Engineer: The target is the ABC-type transport auxiliary lipoprotein component domain-containing protein.

Target sequence: MISCLPVFLSRRMATCRAVGGLIVSASLLAACSSAPVKFYTLGASAIATGATSPSGSVSPVTDSTTVIEVEHARIPDYLDGQDILVRDGHEIERSSLGRWASRLSVGATDLVTARLAQKWPDRFVTDQPQPQPPTWRLAINISRLDVSRNGAAALNADWSIIPQDLHQPIQRNRTHIETTGSGAGSNNHVAETTESLLDQLSDKIAASWPHATLPTTHATHHRAGGANPPA

Starting minibinder: SELEEEIRAFFRFVEEVIEKYKDEYPEFLAGWKKELDKFRKELPDFPEEEYREVMARFLYQFMYSFERYREMKEREAQQ

This is the structural model for those sequences.
């Protein structure tokens, strides 16, 4: 009876220590659970503003429809991923809990395409390859797209407006856009600020768009199909 | 002349690409064949010093559009 008690206590103590170790390990594993990653898109504010196009309308694409093909936008390589990045001087901070839903260059191209389509409901603006040659091609190069921790944001871009009509020159433009936001305190503010920069870029691209007829030194005044102009 | 040979080489190249792939991408290449035929008619209306530039612009637009279109079709086939 007496000699069995120490052995039982020793085994019970060893068992309690092993159980205590498992409980602590399980608690540490539960503590490693993290908040879910959220995915952010560009274009949320267009939905909120109630785009001007009538709901449910159908607009045919005909041979007379102006087709604008938006090339895949070029952005700096370090930005071209799903990481949401915030600038602090030479330092880039990556969000731990937020991602773009697609590569930033894809989202930027889609947004600019959508904004131009809204401005020009009578044109066919697309970022998708078409079986028909486009009337215009738009090439966009974004050399800077920064959202800073302190709320400063900036975009540098250049773009080429490339007519299918070879009698019209290629037009090149550039811009610098700055905006002041509430800072980069949340991924939603970063997304809204990024969208605002790209919306302003879309406005400048649209404002730079050539008129239907451009004067050139190389243009002919001849009409196709043999109409004779008066002397 | 060297320019005349360049013009013939340009049209032969684009026509060869169209002919090579016409069965794979019939609608796309039919559209670009119409644009090539239009360009052949319009080229003499340019000053000769511009011929290389406008041919290069045509070739760039064709090859870029074709590459993007093929990439899209290949992704669709892999669904």

All structures and binding effects here come from computation rather than measurement.

The first candidate changes binder Trp32 to Val. On helix 2, the tryptophan rests against target Pro133. What happens?

Analyst: Predicted affinity falls. Val32 has no lasting contact with the target, and binder Glu35 also leaves Pro133. Valine is probably too short to replace a broad ring lying against proline.

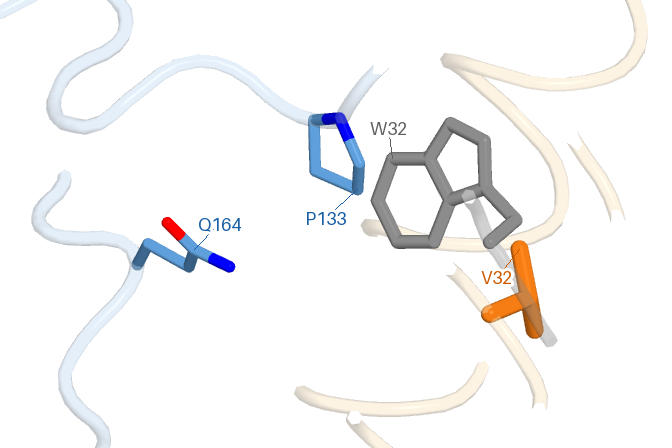
Binder Trp32 to Val, with the old side chain gray, the new one orange, and target Pro133 and Gln164 blue. Only one of the repeated predictions is pictured each time, with dashes for its possible hydrogen bonds; the text follows the consensus of the predictions, so the two can differ.

Engineer: On helix 3, binder Gln61 hydrogen-bonds to the backbone of target Pro163. How does Gln61 to Lys fare?

Analyst: The modelled interaction gets much weaker. Lys61 forms hydrogen bonds with target Arg137, Pro163 and Gln164, but binder Arg57 loses its bond to Pro163. Another positive charge near these two arginines may cost more than the bonds return.

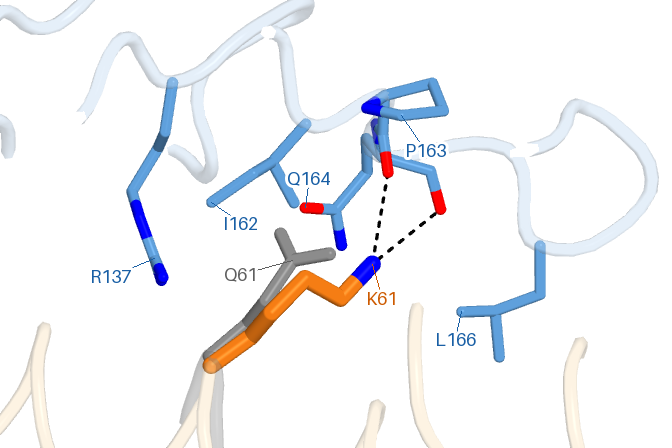
Binder Gln61 to Lys, with target Arg137, Pro163 and Gln164.

Engineer: Further along helix 3, binder Arg68 lies against target Pro129. What about Arg68 to Leu?

Analyst: It is predicted to destabilize the complex. Leucine still touches Pro129, while binder Gln61 loses its bond to target Pro163. The contacts offer no clear cause.

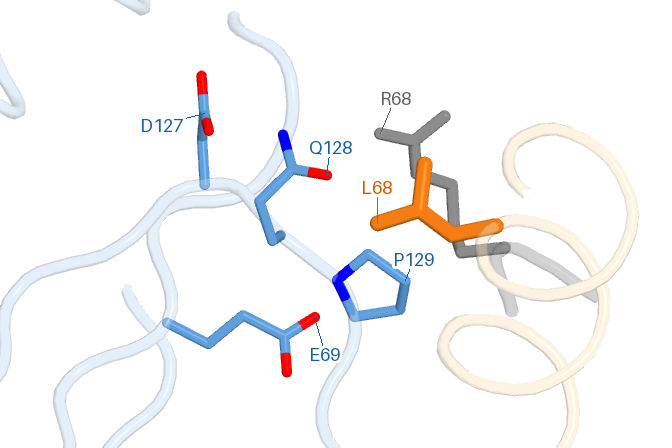
Binder Arg68 to Leu, with target Glu69 and Pro129.

Engineer: Binder Val54, also on helix 3, touches target Leu166. And Val54 to Tyr?

Analyst: Predicted affinity drops. Tyrosine keeps that contact, but binder Arg57 and Gln61 lose their bonds to the backbone of target Gln168 and Pro163, respectively. The larger ring may nudge this target loop away from the helix.

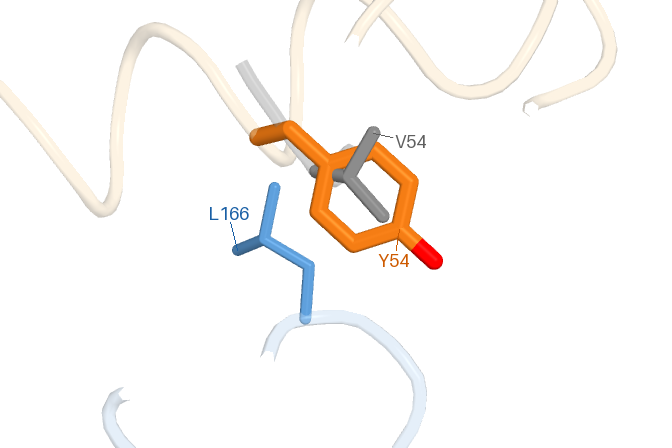
Binder Val54 to Tyr, beside target Leu166.

Engineer: Phe46 sits in a binder loop, against target Leu166 and His167. What does Phe46 to Leu do?

Analyst: The modelled interaction weakens. Leu46 reaches only His167, which suggests that the aromatic ring helps by spanning both residues.

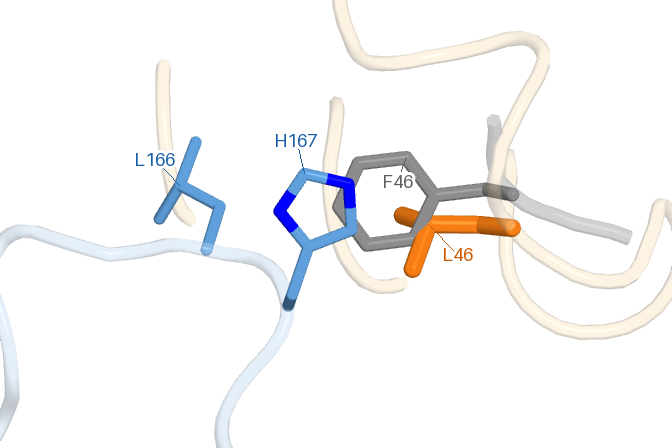
Binder Phe46 to Leu, with target Leu166 and His167.

Engineer: Binder Phe39 meets target Leu166 from helix 2. What follows from Phe39 to Ser?

Analyst: This replacement is predicted to destabilize the complex. Serine makes no persistent target contact, and being small and polar, it likely leaves a gap in the hydrophobic pocket around Leu166.

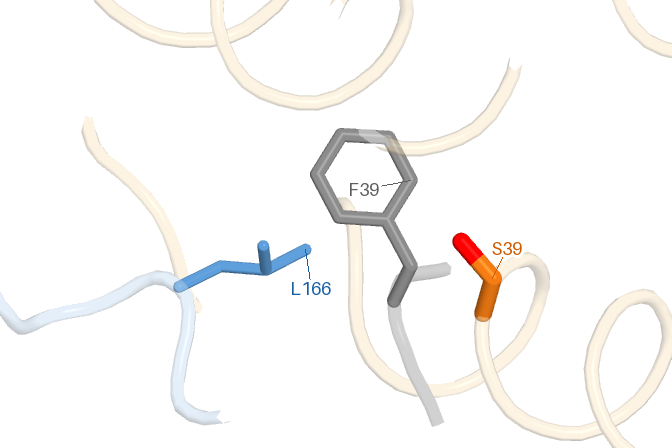
Binder Phe39 to Ser, with target Leu166.

Engineer: Late in helix 3, binder Met72 leans on target Pro129. How about Met72 to Ser?

Analyst: Predicted affinity is about the same, so the starting sequence remains the best design so far. Serine still touches Pro129, and methionine's extra length appears dispensable.

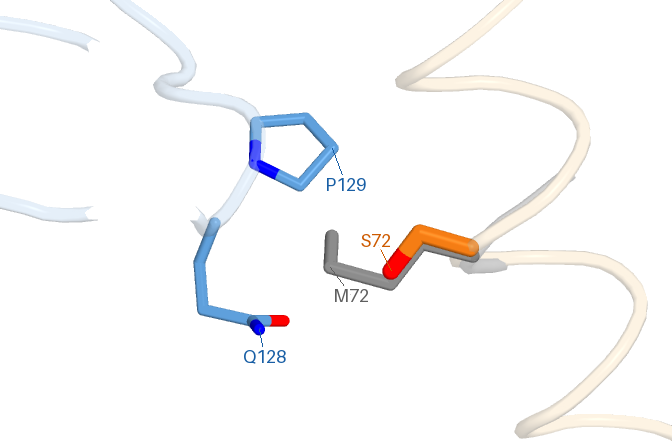
Binder Met72 to Ser, with target Gln128 and Pro129.

Engineer: Binder Tyr60, on helix 3, hydrogen-bonds to target Glu71. What comes of Tyr60 to Arg?

Analyst: Predicted affinity rises, making this the best design so far. Arg60 has no stable partner in this model, but binder Glu27, Phe58 and Gln61 gain contacts with target Pro131, Leu166 and Arg137, respectively. Some others disappear, including Gln61's bond to target Pro163. Longer-range attraction to the negative Glu71 may help, as may the shifted packing.

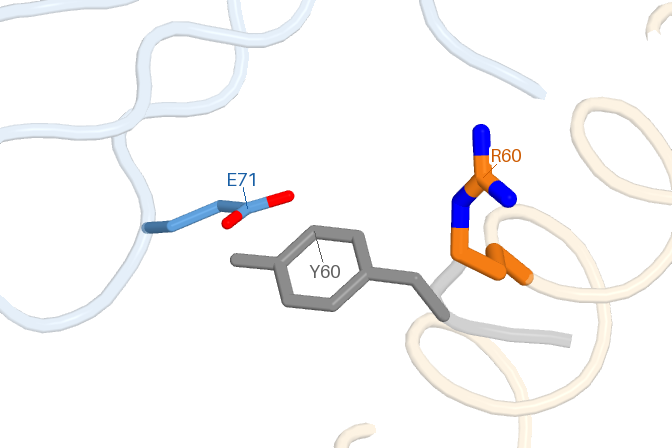
Binder Tyr60 to Arg, with target Glu71.

Engineer: With Arg60 kept, the next candidate changes binder Arg57 to Met. This helix 3 arginine bonds to the backbone of target Pro163, Asp165 and Gln168, and also touches Leu166 and Ile170. What is the result?

Analyst: The modelled interaction becomes far weaker. Methionine lies against target Ile162 and Ile170, but its side chain cannot donate hydrogen bonds. Arginine probably anchors the loop by engaging several backbone carbonyls at once.

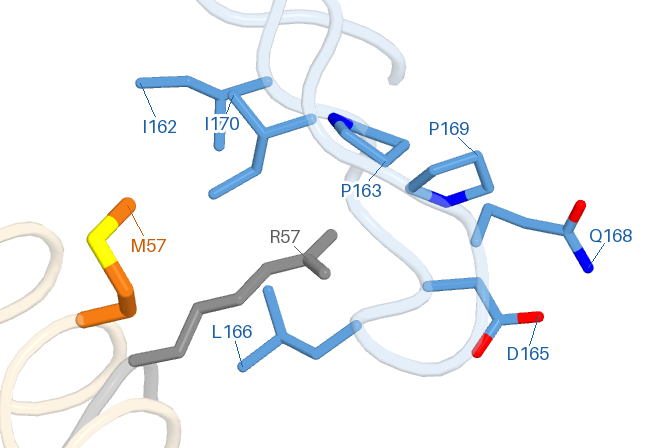
Binder Arg57 to Met, with target Ile162, Pro163, Asp165, Gln168 and Ile170.

Engineer: Binder Arg8, on helix 1, has no regular contact with the target. Does Arg8 to Glu matter?

Analyst: Predicted affinity hardly moves, and Arg8 stays. Glutamate finds no partner either, so the charge reversal seems to fall outside the interface.

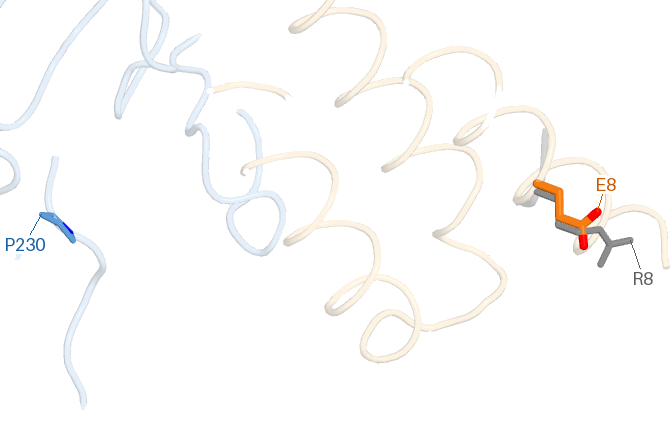
Binder Arg8 to Glu, with target Pro230.

Engineer: On helix 2, binder Gly31 only grazes target Gln132 and Pro133. What about Gly31 to Ser?

Analyst: It is predicted to stabilize the complex and joins Arg60 in the best design so far. Serine settles against Gln132, and binder Arg57 gains a bond to the backbone of target Leu166. The added side chain may fill a small gap, and may also steady the helix, since glycine is unusually flexible.

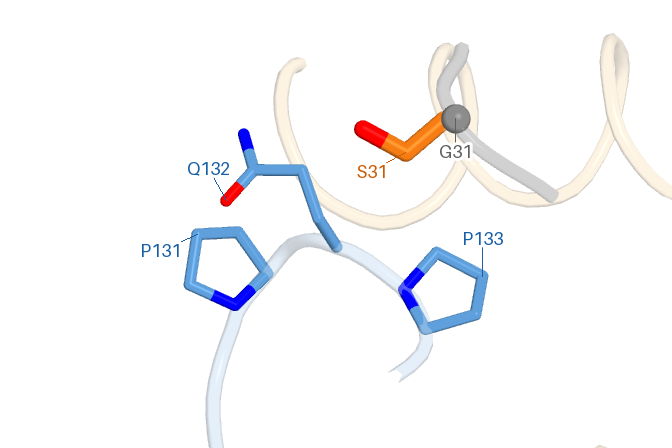
Binder Gly31 to Ser, with target Pro131, Gln132 and Pro133.

Engineer: Binder Ser65, on helix 3, hydrogen-bonds to target Arg137. How does Ser65 to Gly compare?

Analyst: The modelled interaction gets stronger, and Gly65 is carried forward. Glycine scarcely reaches Arg137, but binder Tyr64 now rests against that arginine. Binder Gln61 trades its earlier Arg137 contacts for a backbone hydrogen bond and also meets target Ile162. Removing the side chain plausibly lets its neighbours fit better.

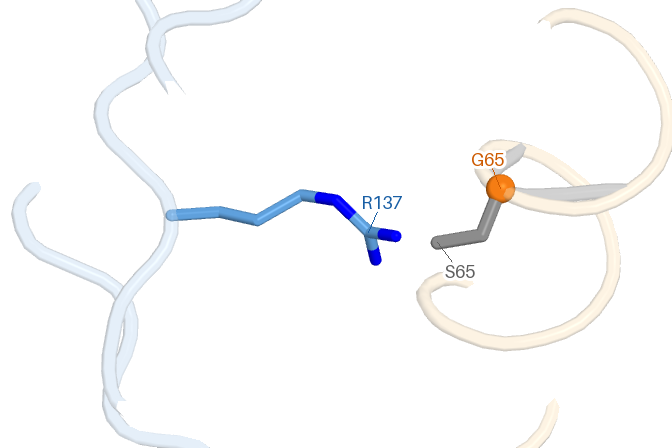
Binder Ser65 to Gly beside target Arg137, with the old binder overlaid on the new pose.

Engineer: In this design, binder Arg68 still touches target Pro129. What does Arg68 to Gln give?

Analyst: There is no appreciable change in predicted affinity, so Arg68 remains. Glutamine keeps the Pro129 contact, suggesting that positive charge is not essential here.

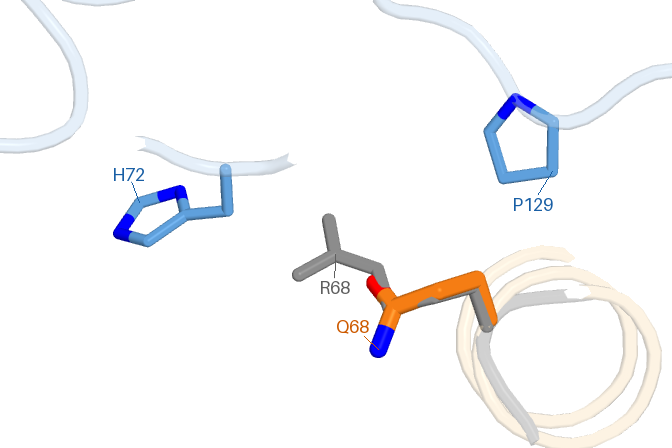
Binder Arg68 to Gln, with target His72 and Pro129.

Engineer: Back on helix 2, binder Trp32 lies against target Pro133. And Trp32 to Phe?

Analyst: Predicted affinity falls sharply. Phenylalanine holds no consistent target contact, and binder Val54 loses touch with target Leu166. Since valine also lost Pro133, tryptophan's reach probably matters, and an aromatic ring alone seems insufficient.

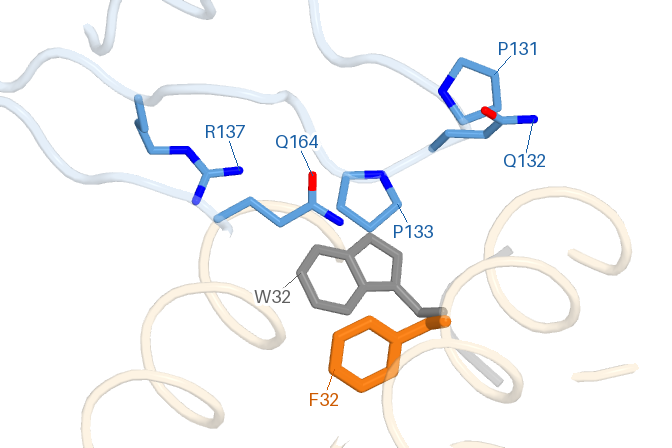
Binder Trp32 to Phe, with target Pro131, Gln132 and Pro133.

Engineer: What if binder Arg68, against target Pro129, takes a branched side chain: Arg68 to Ile?

Analyst: The modelled interaction is about as strong, and the replacement is not kept. Isoleucine preserves the Pro129 contact. Binder Gln61 gains a bond to target Arg137, while two links present in the best design so far are lost: binder Arg60's salt bridge with target Glu71 and binder Tyr64's bond to target His72. Leucine's earlier penalty may reflect its shape or the different surrounding sequence.

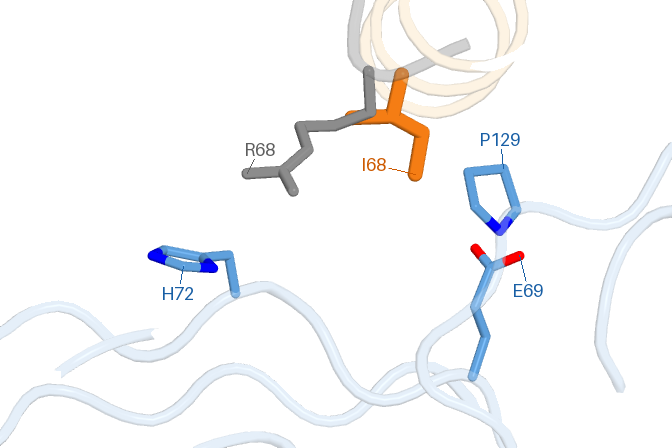
Binder Arg68 to Ile, with target Glu69, His72 and Pro129.

Engineer: Binder Ser31 rests against target Gln132. What happens with Ser31 to Asn?

Analyst: Predicted affinity stays roughly level, so serine is retained. Asparagine keeps the Gln132 contact and adds a bond to the backbone of target Pro131, which perhaps only repays the cost of shedding water.

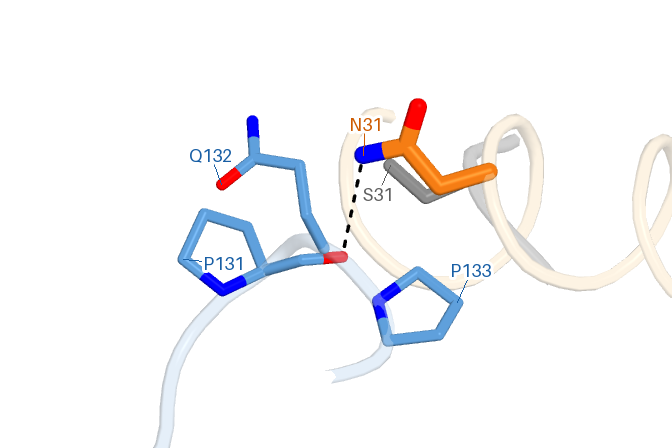
Binder Ser31 to Asn, with target Pro131, Gln132 and Pro133.

Engineer: Which candidate is best overall?

Analyst: The one combining Tyr60 to Arg, Gly31 to Ser and Ser65 to Gly. Its predicted binding is far stronger than the starting design's, and its interface is modelled with confidence.

Final sequence: SELEEEIRAFFRFVEEVIEKYKDEYPEFLASWKKELDKFRKELPDFPEEEYREVMARFLRQFMYGFERYREMKEREAQQ

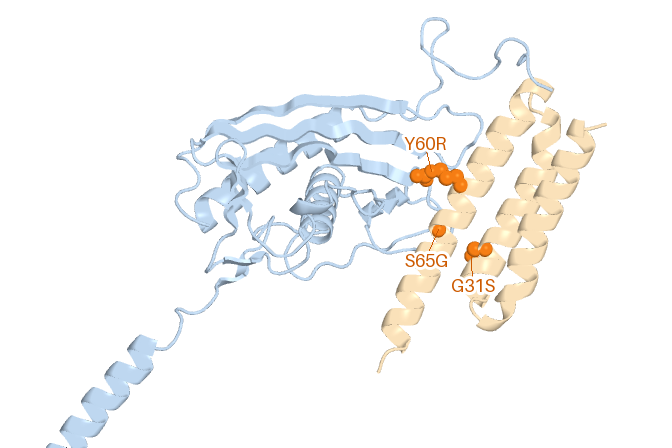
The final complex, with the target pale blue, the binder pale orange and the side chains that differ from the start as orange spheres.

Engineer: What does this target want from a binder?

Analyst: The predictions favor a grip on two target loops. Along the proline-rich loop, they favor binder Trp32 against target Pro133, and a small polar residue, serine or asparagine, at binder position 31 against target Gln132. At the other loop, they favor binder Arg57 bonding to the backbone, with binder Phe39, Phe46 and a compact Val54 surrounding target Leu166.

On binder helix 3, arginine is preferred to tyrosine at position 60, where the final model shows a salt bridge with target Glu71, and glycine to serine at 65, beside target Arg137. Binder positions 8 and 72 look more tolerant, as does 68, apart from leucine in the starting design.

The predictions argue against shrinking the binder's Trp32, Phe39 or Phe46, removing Arg57's hydrogen-bond donors, crowding position 54 with tyrosine, or replacing the neutral Gln61 with lysine.